The target was the YqaJ viral recombinase domain-containing protein of Acropora cervicornis, or possibly one domain of it.

Target sequence: MEAIAMAFYLEIFKKNHKDVKYRECGQFIHETKQFLGASPDLLVECSCCGKGILEVKCSFCIANDIPTDLNLDYLVKINDEVTLKRKHSYYTQVQGQFGVTKREWCHFLVYTKKGYHLERIQLDKDYWLTLVDSLDWFYVNHLKPASK

Starting minibinder: MSEELKREVEELRKELKKIRDENLKKFEKKYPNLENKEKAKDKIEDASIFFGEQILEIYKMTRDREYVLNIWKDVMKYLIKKNV

The two are predicted to dock like this:
Amino acid sequence: MEAIAMAFYLEIFKKNHKDVKYRECGQFIHETKQFLGASPDLLVECSCCGKGILEVKCSFCIANDIPTDLNLDYLVKINDEVTLKRKHSYYTQVQGQFGVTKREWCHFLVYTKKGYHLERIQLDKDYWLTLVDSLDWFYVNHLKPASK
Amino acid sequence: MSEELKREVEELRKELKKIRDENLKKFEKKYPNLENKEKAKDKIEDASIFFGEQILEIYKMTRDREYVLNIWKDVMKYLIKKNV
Repeated sequence: MEAIAMAFYLEIFKKNHKDVKYRECGQFIHETKQFLGASPDLLVECSCCGKGILEVKCSFCIANDIPTDLNLDYLVKINDEVTLKRKHSYYTQVQGQFGVTKREWCHFLVYTKKGYHLERIQLDKDYWLTLVDSLDWFYVNHLKPASK
Repeated sequence: MSEELKREVEELRKELKKIRDENLKKFEKKYPNLENKEKAKDKIEDASIFFGEQILEIYKMTRDREYVLNIWKDVMKYLIKKNV
């Protein structure tokens, strides 16, 4: 399912964007906070939007339905647009991927055989500013001792 | 990841959320007149969502529920104290 969803995305991306490049990626580790890691589904770029990432979610729960805010708990409707909930762990995952890949936008794809939801999520700098001191505290108090 | 581990992780995710929600309710009762309370609550929630995912990763490595729940409770105490 995920490979099919990535192929579908690449068809749309190539159709709507210029000079598309993409590659699968391995694990990324944050340069200064080495306990942070991320592995987006693809690294993508185009001449019109620059460098971004792709994150794909496939749901067997709604395999025969189009993804909406009515059938997925991580989507919400705001001003007649369906979007990823800011207070869901998937949003946190995407923001973490920005920190380790040093990319600033993500195509977030929810894919089923009946349809899809695709949106662009931007880097949230205020999110990262609120975490910095807490990340250092967490590392010192709970990760540094465990890693030995 | 095995289907058994997936179920364990999802059950733990629900427990982390339950503990977080309980701590946020206690926060609101303890500091009813805190200036910028909604901003403080938002910061605690953002950080707790991030660290909840880190707790789940530690569980995948240790398979020790009690250990990671103790870490999680310590995280929630810290986040509240930091934002008061």

Every structure and every effect on binding described here was computed, and none was measured.

## Mutant 1: D42W + Y78E

In the binder's second helix, Asp42 made a salt bridge and a backbone hydrogen bond with the target's Lys87. Tyr78, in the third helix, lay against the target's Ser134 and Trp137. Together, D42W + Y78E was predicted to weaken binding, and the starting sequence remained the working design. The mutant could not be placed reliably on the target. Losing either the charge pair or the aromatic packing could have been responsible.

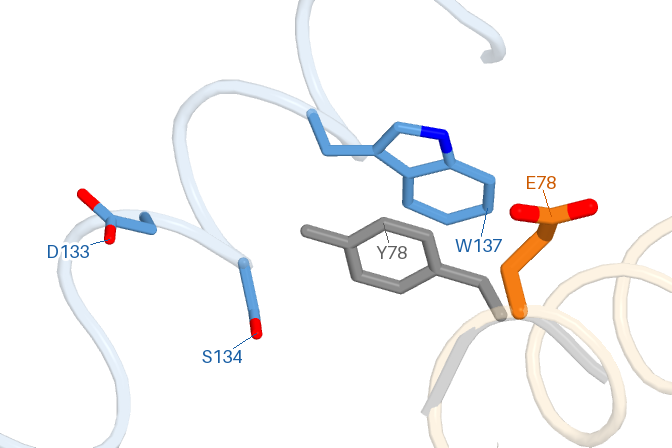
Y78E laid onto the earlier design's pose near Asp133, Ser134 and Trp137, with the old side chain gray, the new one orange and target residues blue. The close-ups each come from a single predicted structure, whose polar contacts are dashed; only those that persist from model to model count as bonds in the text.

## Mutant 2: I71Q

Ile71, in the third helix, rested on the target's His142. I71Q was expected to reduce affinity and was dropped. No dependable pose emerged, but a flexible, polar glutamine was probably a poor substitute for a compact hydrocarbon against the histidine ring.

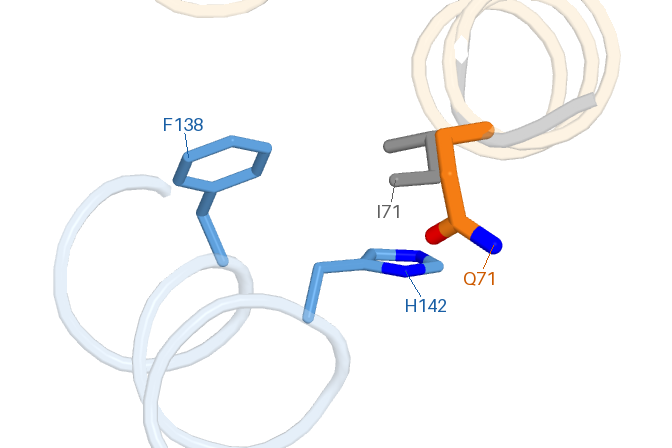
I71Q laid onto the earlier design's pose, beside the target's Phe138 and His142.

## Mutant 3: F50N

Phe50, in the second helix, sat among the target's Leu36, Thr92, Tyr127, Leu131 and Leu135. F50N was predicted to weaken binding greatly. The mutant's position was uncertain, though a small amide would be unlikely to fill this largely hydrophobic pocket and would be costly to bury there.

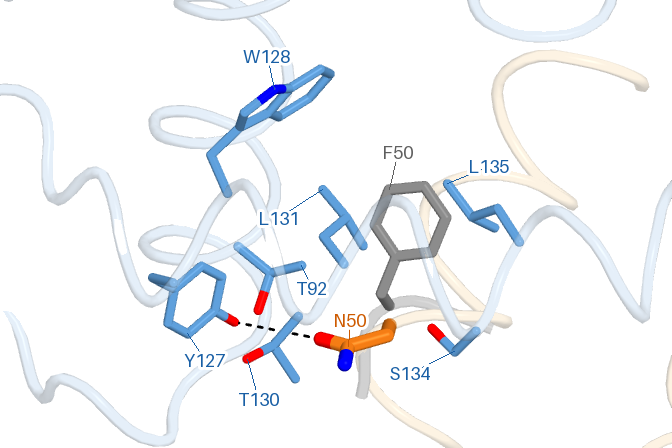
F50N with the target's Thr92, Tyr127, Leu131, Leu135 and nearby residues.

## Mutant 4: I58V

Further along the second helix, Ile58 only grazed the target's Phe138 and Leu143. Shortening it with I58V was expected to reduce affinity. The complex was too uncertain to show new contacts. Valine is one carbon smaller and may have fallen short of a patch that isoleucine just reached.

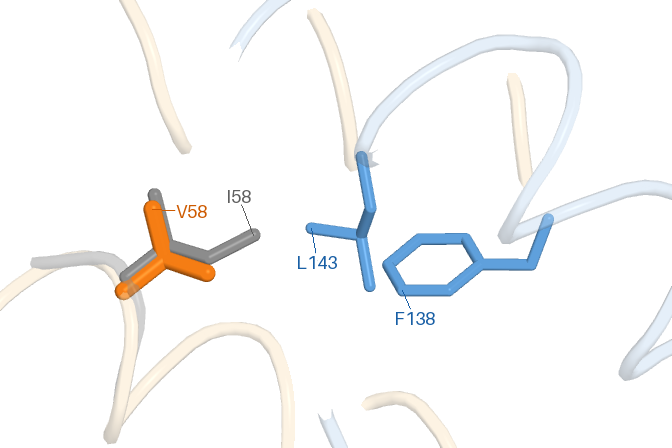
I58V beside the target's Phe138 and Leu143.

## Mutant 5: E45Y + I58Y

Glu45, in the second helix, lightly brushed the target's Lys87, as Ile58 did Phe138 and Leu143. Weaker binding was predicted for E45Y + I58Y, which was set aside. With no trustworthy pose, the cost of removing an acid near the lysine could not be separated from that of adding bulk at position 58.

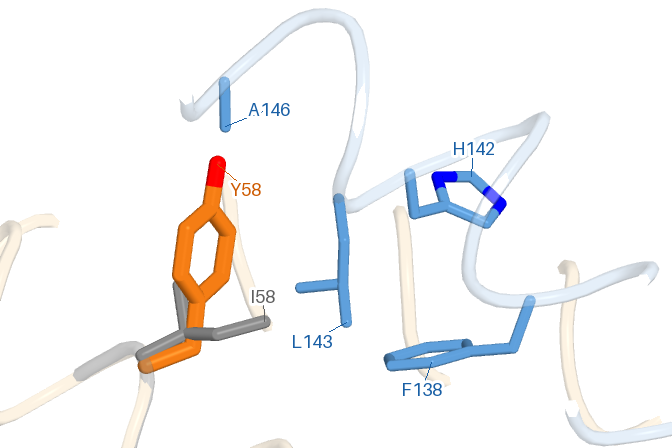
I58Y laid onto the earlier design's pose, near the target's Phe138, His142, Leu143 and Ala146.

## Mutant 6: E45R

E45R reversed the charge of the binder glutamate that skimmed the target's Lys87. It was expected to reduce affinity, leaving the starting sequence in place. The pose was again unresolved, but an arginine here would plausibly have turned attraction to the lysine into repulsion.

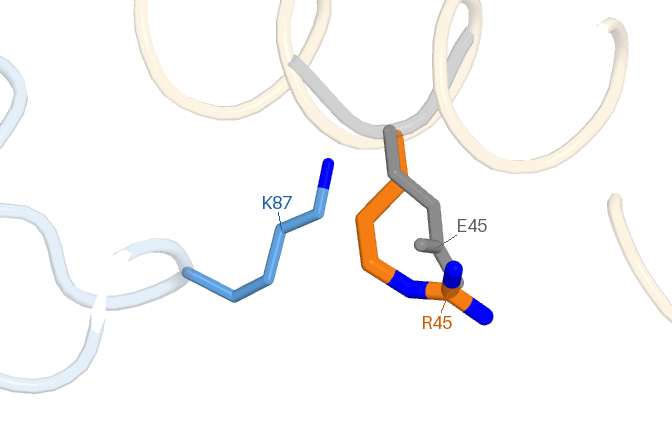
E45R laid onto the earlier design's pose, next to the target's Lys87.

## Mutant 7: D46M

Asp46, in the second helix, formed salt bridges with the target's Arg86 and Lys87 and touched Tyr127. D46M was predicted to strengthen binding and became the working design. Methionine packed against all three residues and also reached the target's Tyr91, while the binder's Asp42 picked up a salt bridge to Arg86. Arginine and lysine have long hydrocarbon stems, which together with the tyrosine rings probably suited a flexible, nonpolar side chain better than a short acid.

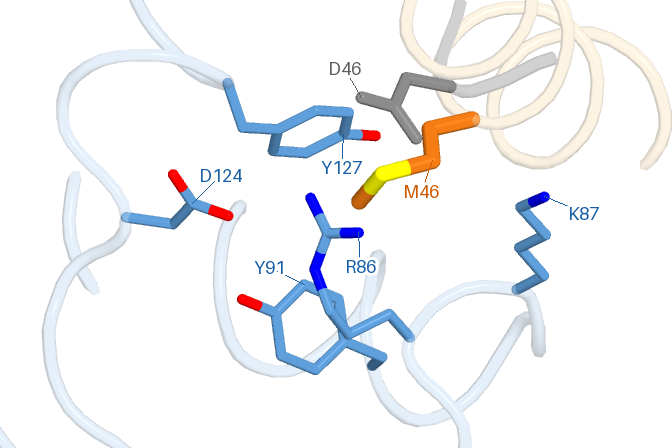
D46M among the target's Arg86, Lys87, Tyr91, Asp124 and Tyr127.

## Mutant 8: V75K

Val75, in the third helix, nestled against the target's Trp137 and Phe138. V75K was expected to reduce affinity sharply and was discarded. The binder shifted, leaving the lysine in only faint contact with the target's Leu143. The binder's Asp74 lost its packing and hydrogen bond with His142, and its Phe51 left Ser134. The aromatic surface apparently could not accommodate a long, charged side chain.

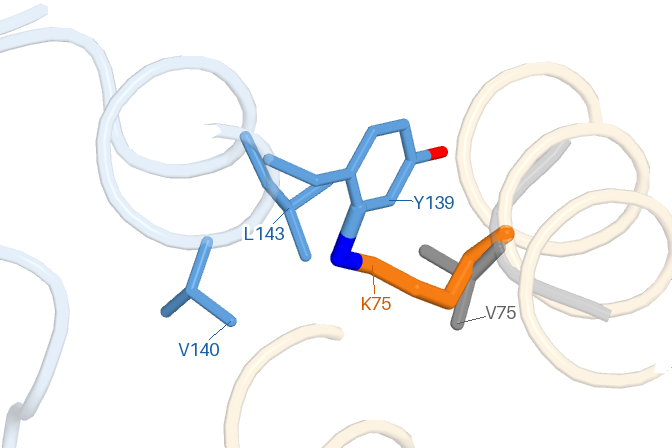
V75K with the old binder laid onto the new pose, near the target's Tyr139, Val140 and Leu143.

## Mutant 9: F50Q

In the working design, Phe50 contacted the target's Leu36, Thr92, Leu131 and Leu135. For F50Q, the prediction was much weaker binding. No credible pose was found. Glutamine's extra length over asparagine evidently did not make an amide acceptable among these leucines.

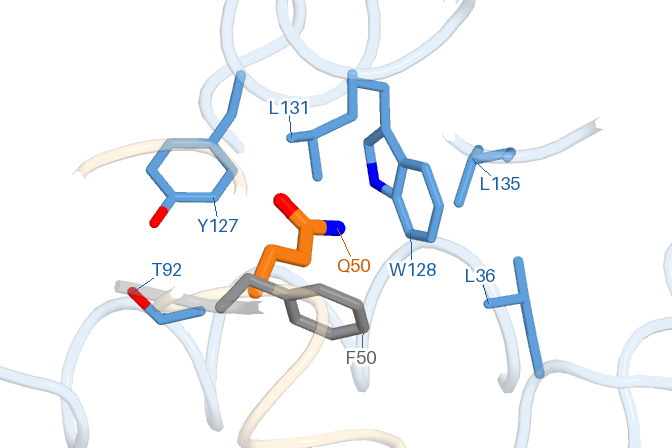
F50Q with the target's Leu36, Thr92, Tyr127, Trp128, Leu131 and Leu135.

## Mutant 10: F51L

The neighbouring binder residue, Phe51, lay across the target's Ser134, Leu135 and Phe138. F51L was expected to enhance affinity, and it joined D46M in the working design. Leucine retained only the Phe138 contact, but the binder's Ile55 now met that ring too. The smaller side chain may have let the helix settle more comfortably, although the contacts alone did not fully explain the gain.

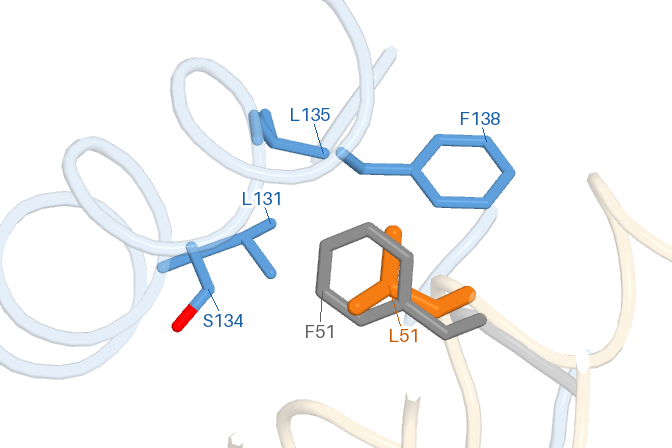
F51L beside the target's Leu131, Ser134, Leu135 and Phe138.

## Mutant 11: F50S + Y78S

Phe50 now filled the space bounded by the target's Leu36, Thr92, Gly96, Leu131 and Leu135, and Tyr78 still covered Ser134 and Trp137. F50S + Y78S was predicted to weaken binding severely. In a shifted pose, Ser50 touched only Leu131, while Ser78 touched Trp137 and hydrogen-bonded to His142. The binder's Asp42 and Glu45 lost their salt bridges to Lys87, and its Glu3 and Lys6 met the target's Glu2. Emptying the pocket was a likely cause, given the earlier Phe50 mutants, but Y78S may have contributed.

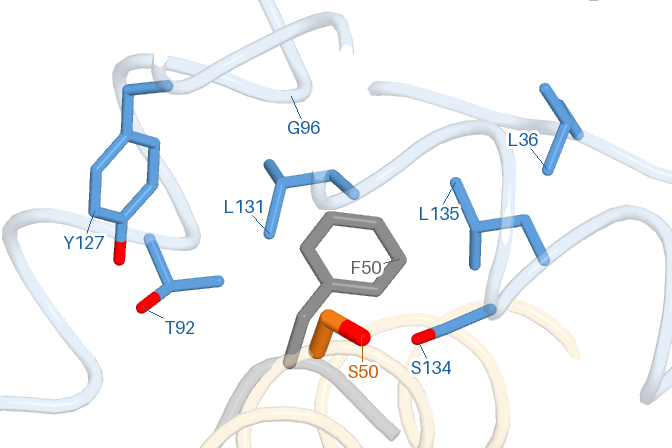
F50S with the target's Leu36, Thr92, Gly96, Leu131, Leu135 and nearby residues.

## Mutant 12: Q54W + I58N

Gln54, in the second helix, leaned on the target's Phe138, and Ile58 by now packed against Phe138 and Leu143. A large reduction in affinity was expected from Q54W + I58N, so neither mutation was kept. Tryptophan spread over the target's Phe35, Leu36, Phe138 and Leu143, whereas asparagine held no stable contact. The loss of hydrophobic packing at position 58 may have outweighed the new contacts, or the tryptophan may itself have been too bulky.

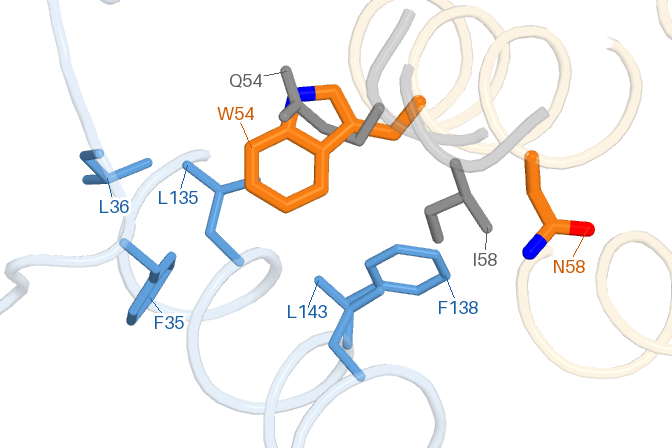
Q54W + I58N near the target's Phe35, Leu36, Leu135, Phe138 and Leu143.

## Mutant 13: M46Y

Met46 lay against the target's Arg86, Tyr91 and Tyr127, with a backbone hydrogen bond to the last. M46Y was predicted to weaken binding, and methionine stayed. Tyrosine touched Arg86, Lys87 and Tyr127 but gave up Tyr91 and the hydrogen bond, while the binder's Leu51 gained contact with Leu135. A rigid ring probably could not follow the shape of this site as methionine did.

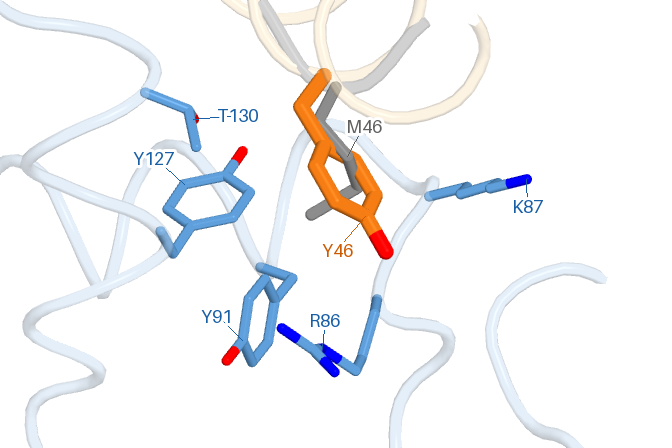
M46Y among the target's Arg86, Lys87, Tyr91, Tyr127 and Thr130.

## Mutant 14: E45L

In the working design, Glu45 both packed against the target's Lys87 and formed a salt bridge with it. E45L was expected to reduce affinity substantially. Leucine preserved the packing but could not pair with the charge. The binder's Glu53 also lost contact with Ser89, although its Leu51 gained Leu135. Together with E45R, this suggested that the negative charge mattered here.

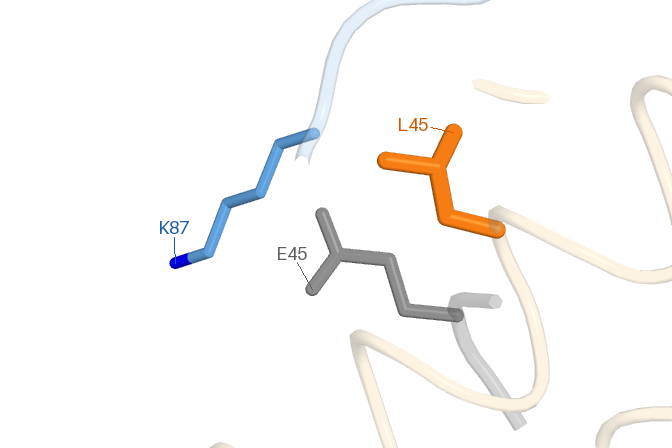
E45L next to the target's Lys87.

## Mutant 15: E45D + M46W

E45D + M46W shortened the acid paired with the target's Lys87 and replaced the methionine lying on Arg86, Tyr91 and Tyr127. Binding was predicted to weaken greatly, and the working design was unchanged. Aspartate kept both the packing and the salt bridge, but tryptophan touched only Tyr127. That pointed to a poor fit of the large ring, in line with M46Y, though a cost from the shorter acid could not be excluded.

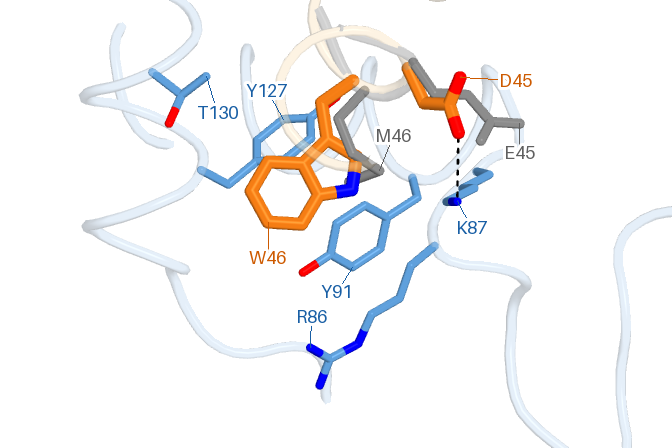
E45D + M46W with the target's Arg86, Lys87, Tyr91, Tyr127 and Thr130.

## Mutant 16: A47T + Q54L

Ala47, in the second helix, made glancing contact with the target's Tyr127, Leu131 and Ser134, while Gln54 rested on Phe138. A47T + Q54L was expected to enhance affinity, and both mutations entered the working design. Threonine's contacts remained light but extended to Thr130, and leucine stayed on Phe138. Leucine may have been a better partner for the ring, and threonine may have filled a small gap, but neither was tried alone.

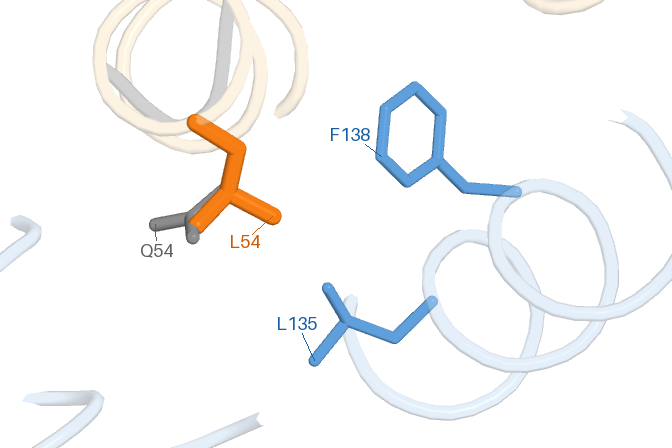
Q54L beside the target's Leu135 and Phe138.

## Mutant 17: F50N

F50N was applied to the updated working design, where Phe50 still contacted the target's Leu36, Thr92, Gly96, Leu131 and Leu135. It was predicted to weaken binding markedly and was rejected. Asparagine reached only Leu131. Elsewhere, the binder's Asp42 gained a salt bridge to Arg86 and its Leu51 touched Leu135, but these apparently could not make up for the vacated pocket.

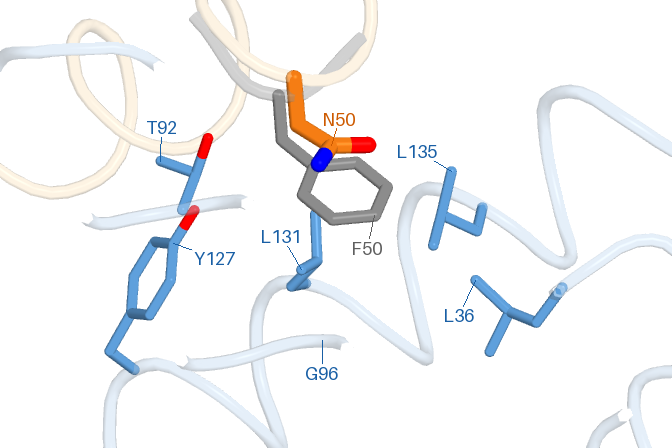
F50N among the target's Leu36, Thr92, Gly96, Tyr127, Leu131 and Leu135.

## The final design

The best design was mutant 16, carrying D46M + A47T + F51L + Q54L. It was predicted to bind far more strongly than the starting sequence, with a confidently modelled interface.

Final sequence: MSEELKREVEELRKELKKIRDENLKKFEKKYPNLENKEKAKDKIEMTSIFLGELILEIYKMTRDREYVLNIWKDVMKYLIKKNV

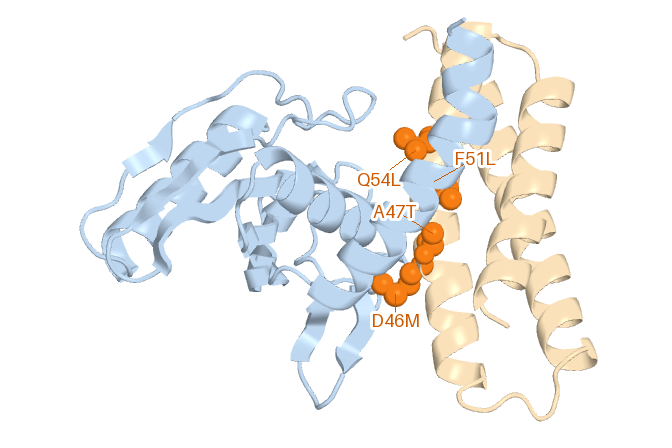
The final complex, with the target pale blue, the binder pale orange and the side chains that differ from the start as orange spheres.

## What the predictions favored

The predictions favored a large hydrophobic side chain at binder position 50, in the pocket formed by the target's Leu36, Thr92, Gly96, Leu131 and Leu135. Phenylalanine served there, and every smaller, polar replacement came with a heavy predicted loss.

Around the target's Trp137, Phe138, His142 and Leu143, they favored aliphatic residues: leucine at binder position 51, isoleucine at 58 and 71, and valine at 75. Leu54 and Ile55 also lay on Phe138, though the benefit of Leu54 was never separated from that of Thr47. A charge at 75, an amide at 71 and a shorter side chain at 58 were all disfavored.

At the target's Arg86 and Lys87 loop, the preferred arrangement was an acid at binder position 45 to pair with the lysine, and a flexible methionine at 46 reaching Tyr91 and Tyr127. The substitutions to avoid were nonpolar or positive residues at 45 and bulky rings at 46.

The binder's Asp42 paired with Lys87, Ile49 and Glu53 met Ser89, Asp74 hydrogen-bonded to His142, Tyr78 lay on Trp137 and Lys82 paired with Asp133. These contacts persisted in the final model, but none of these binder residues was mutated alone, so their individual worth remained unknown.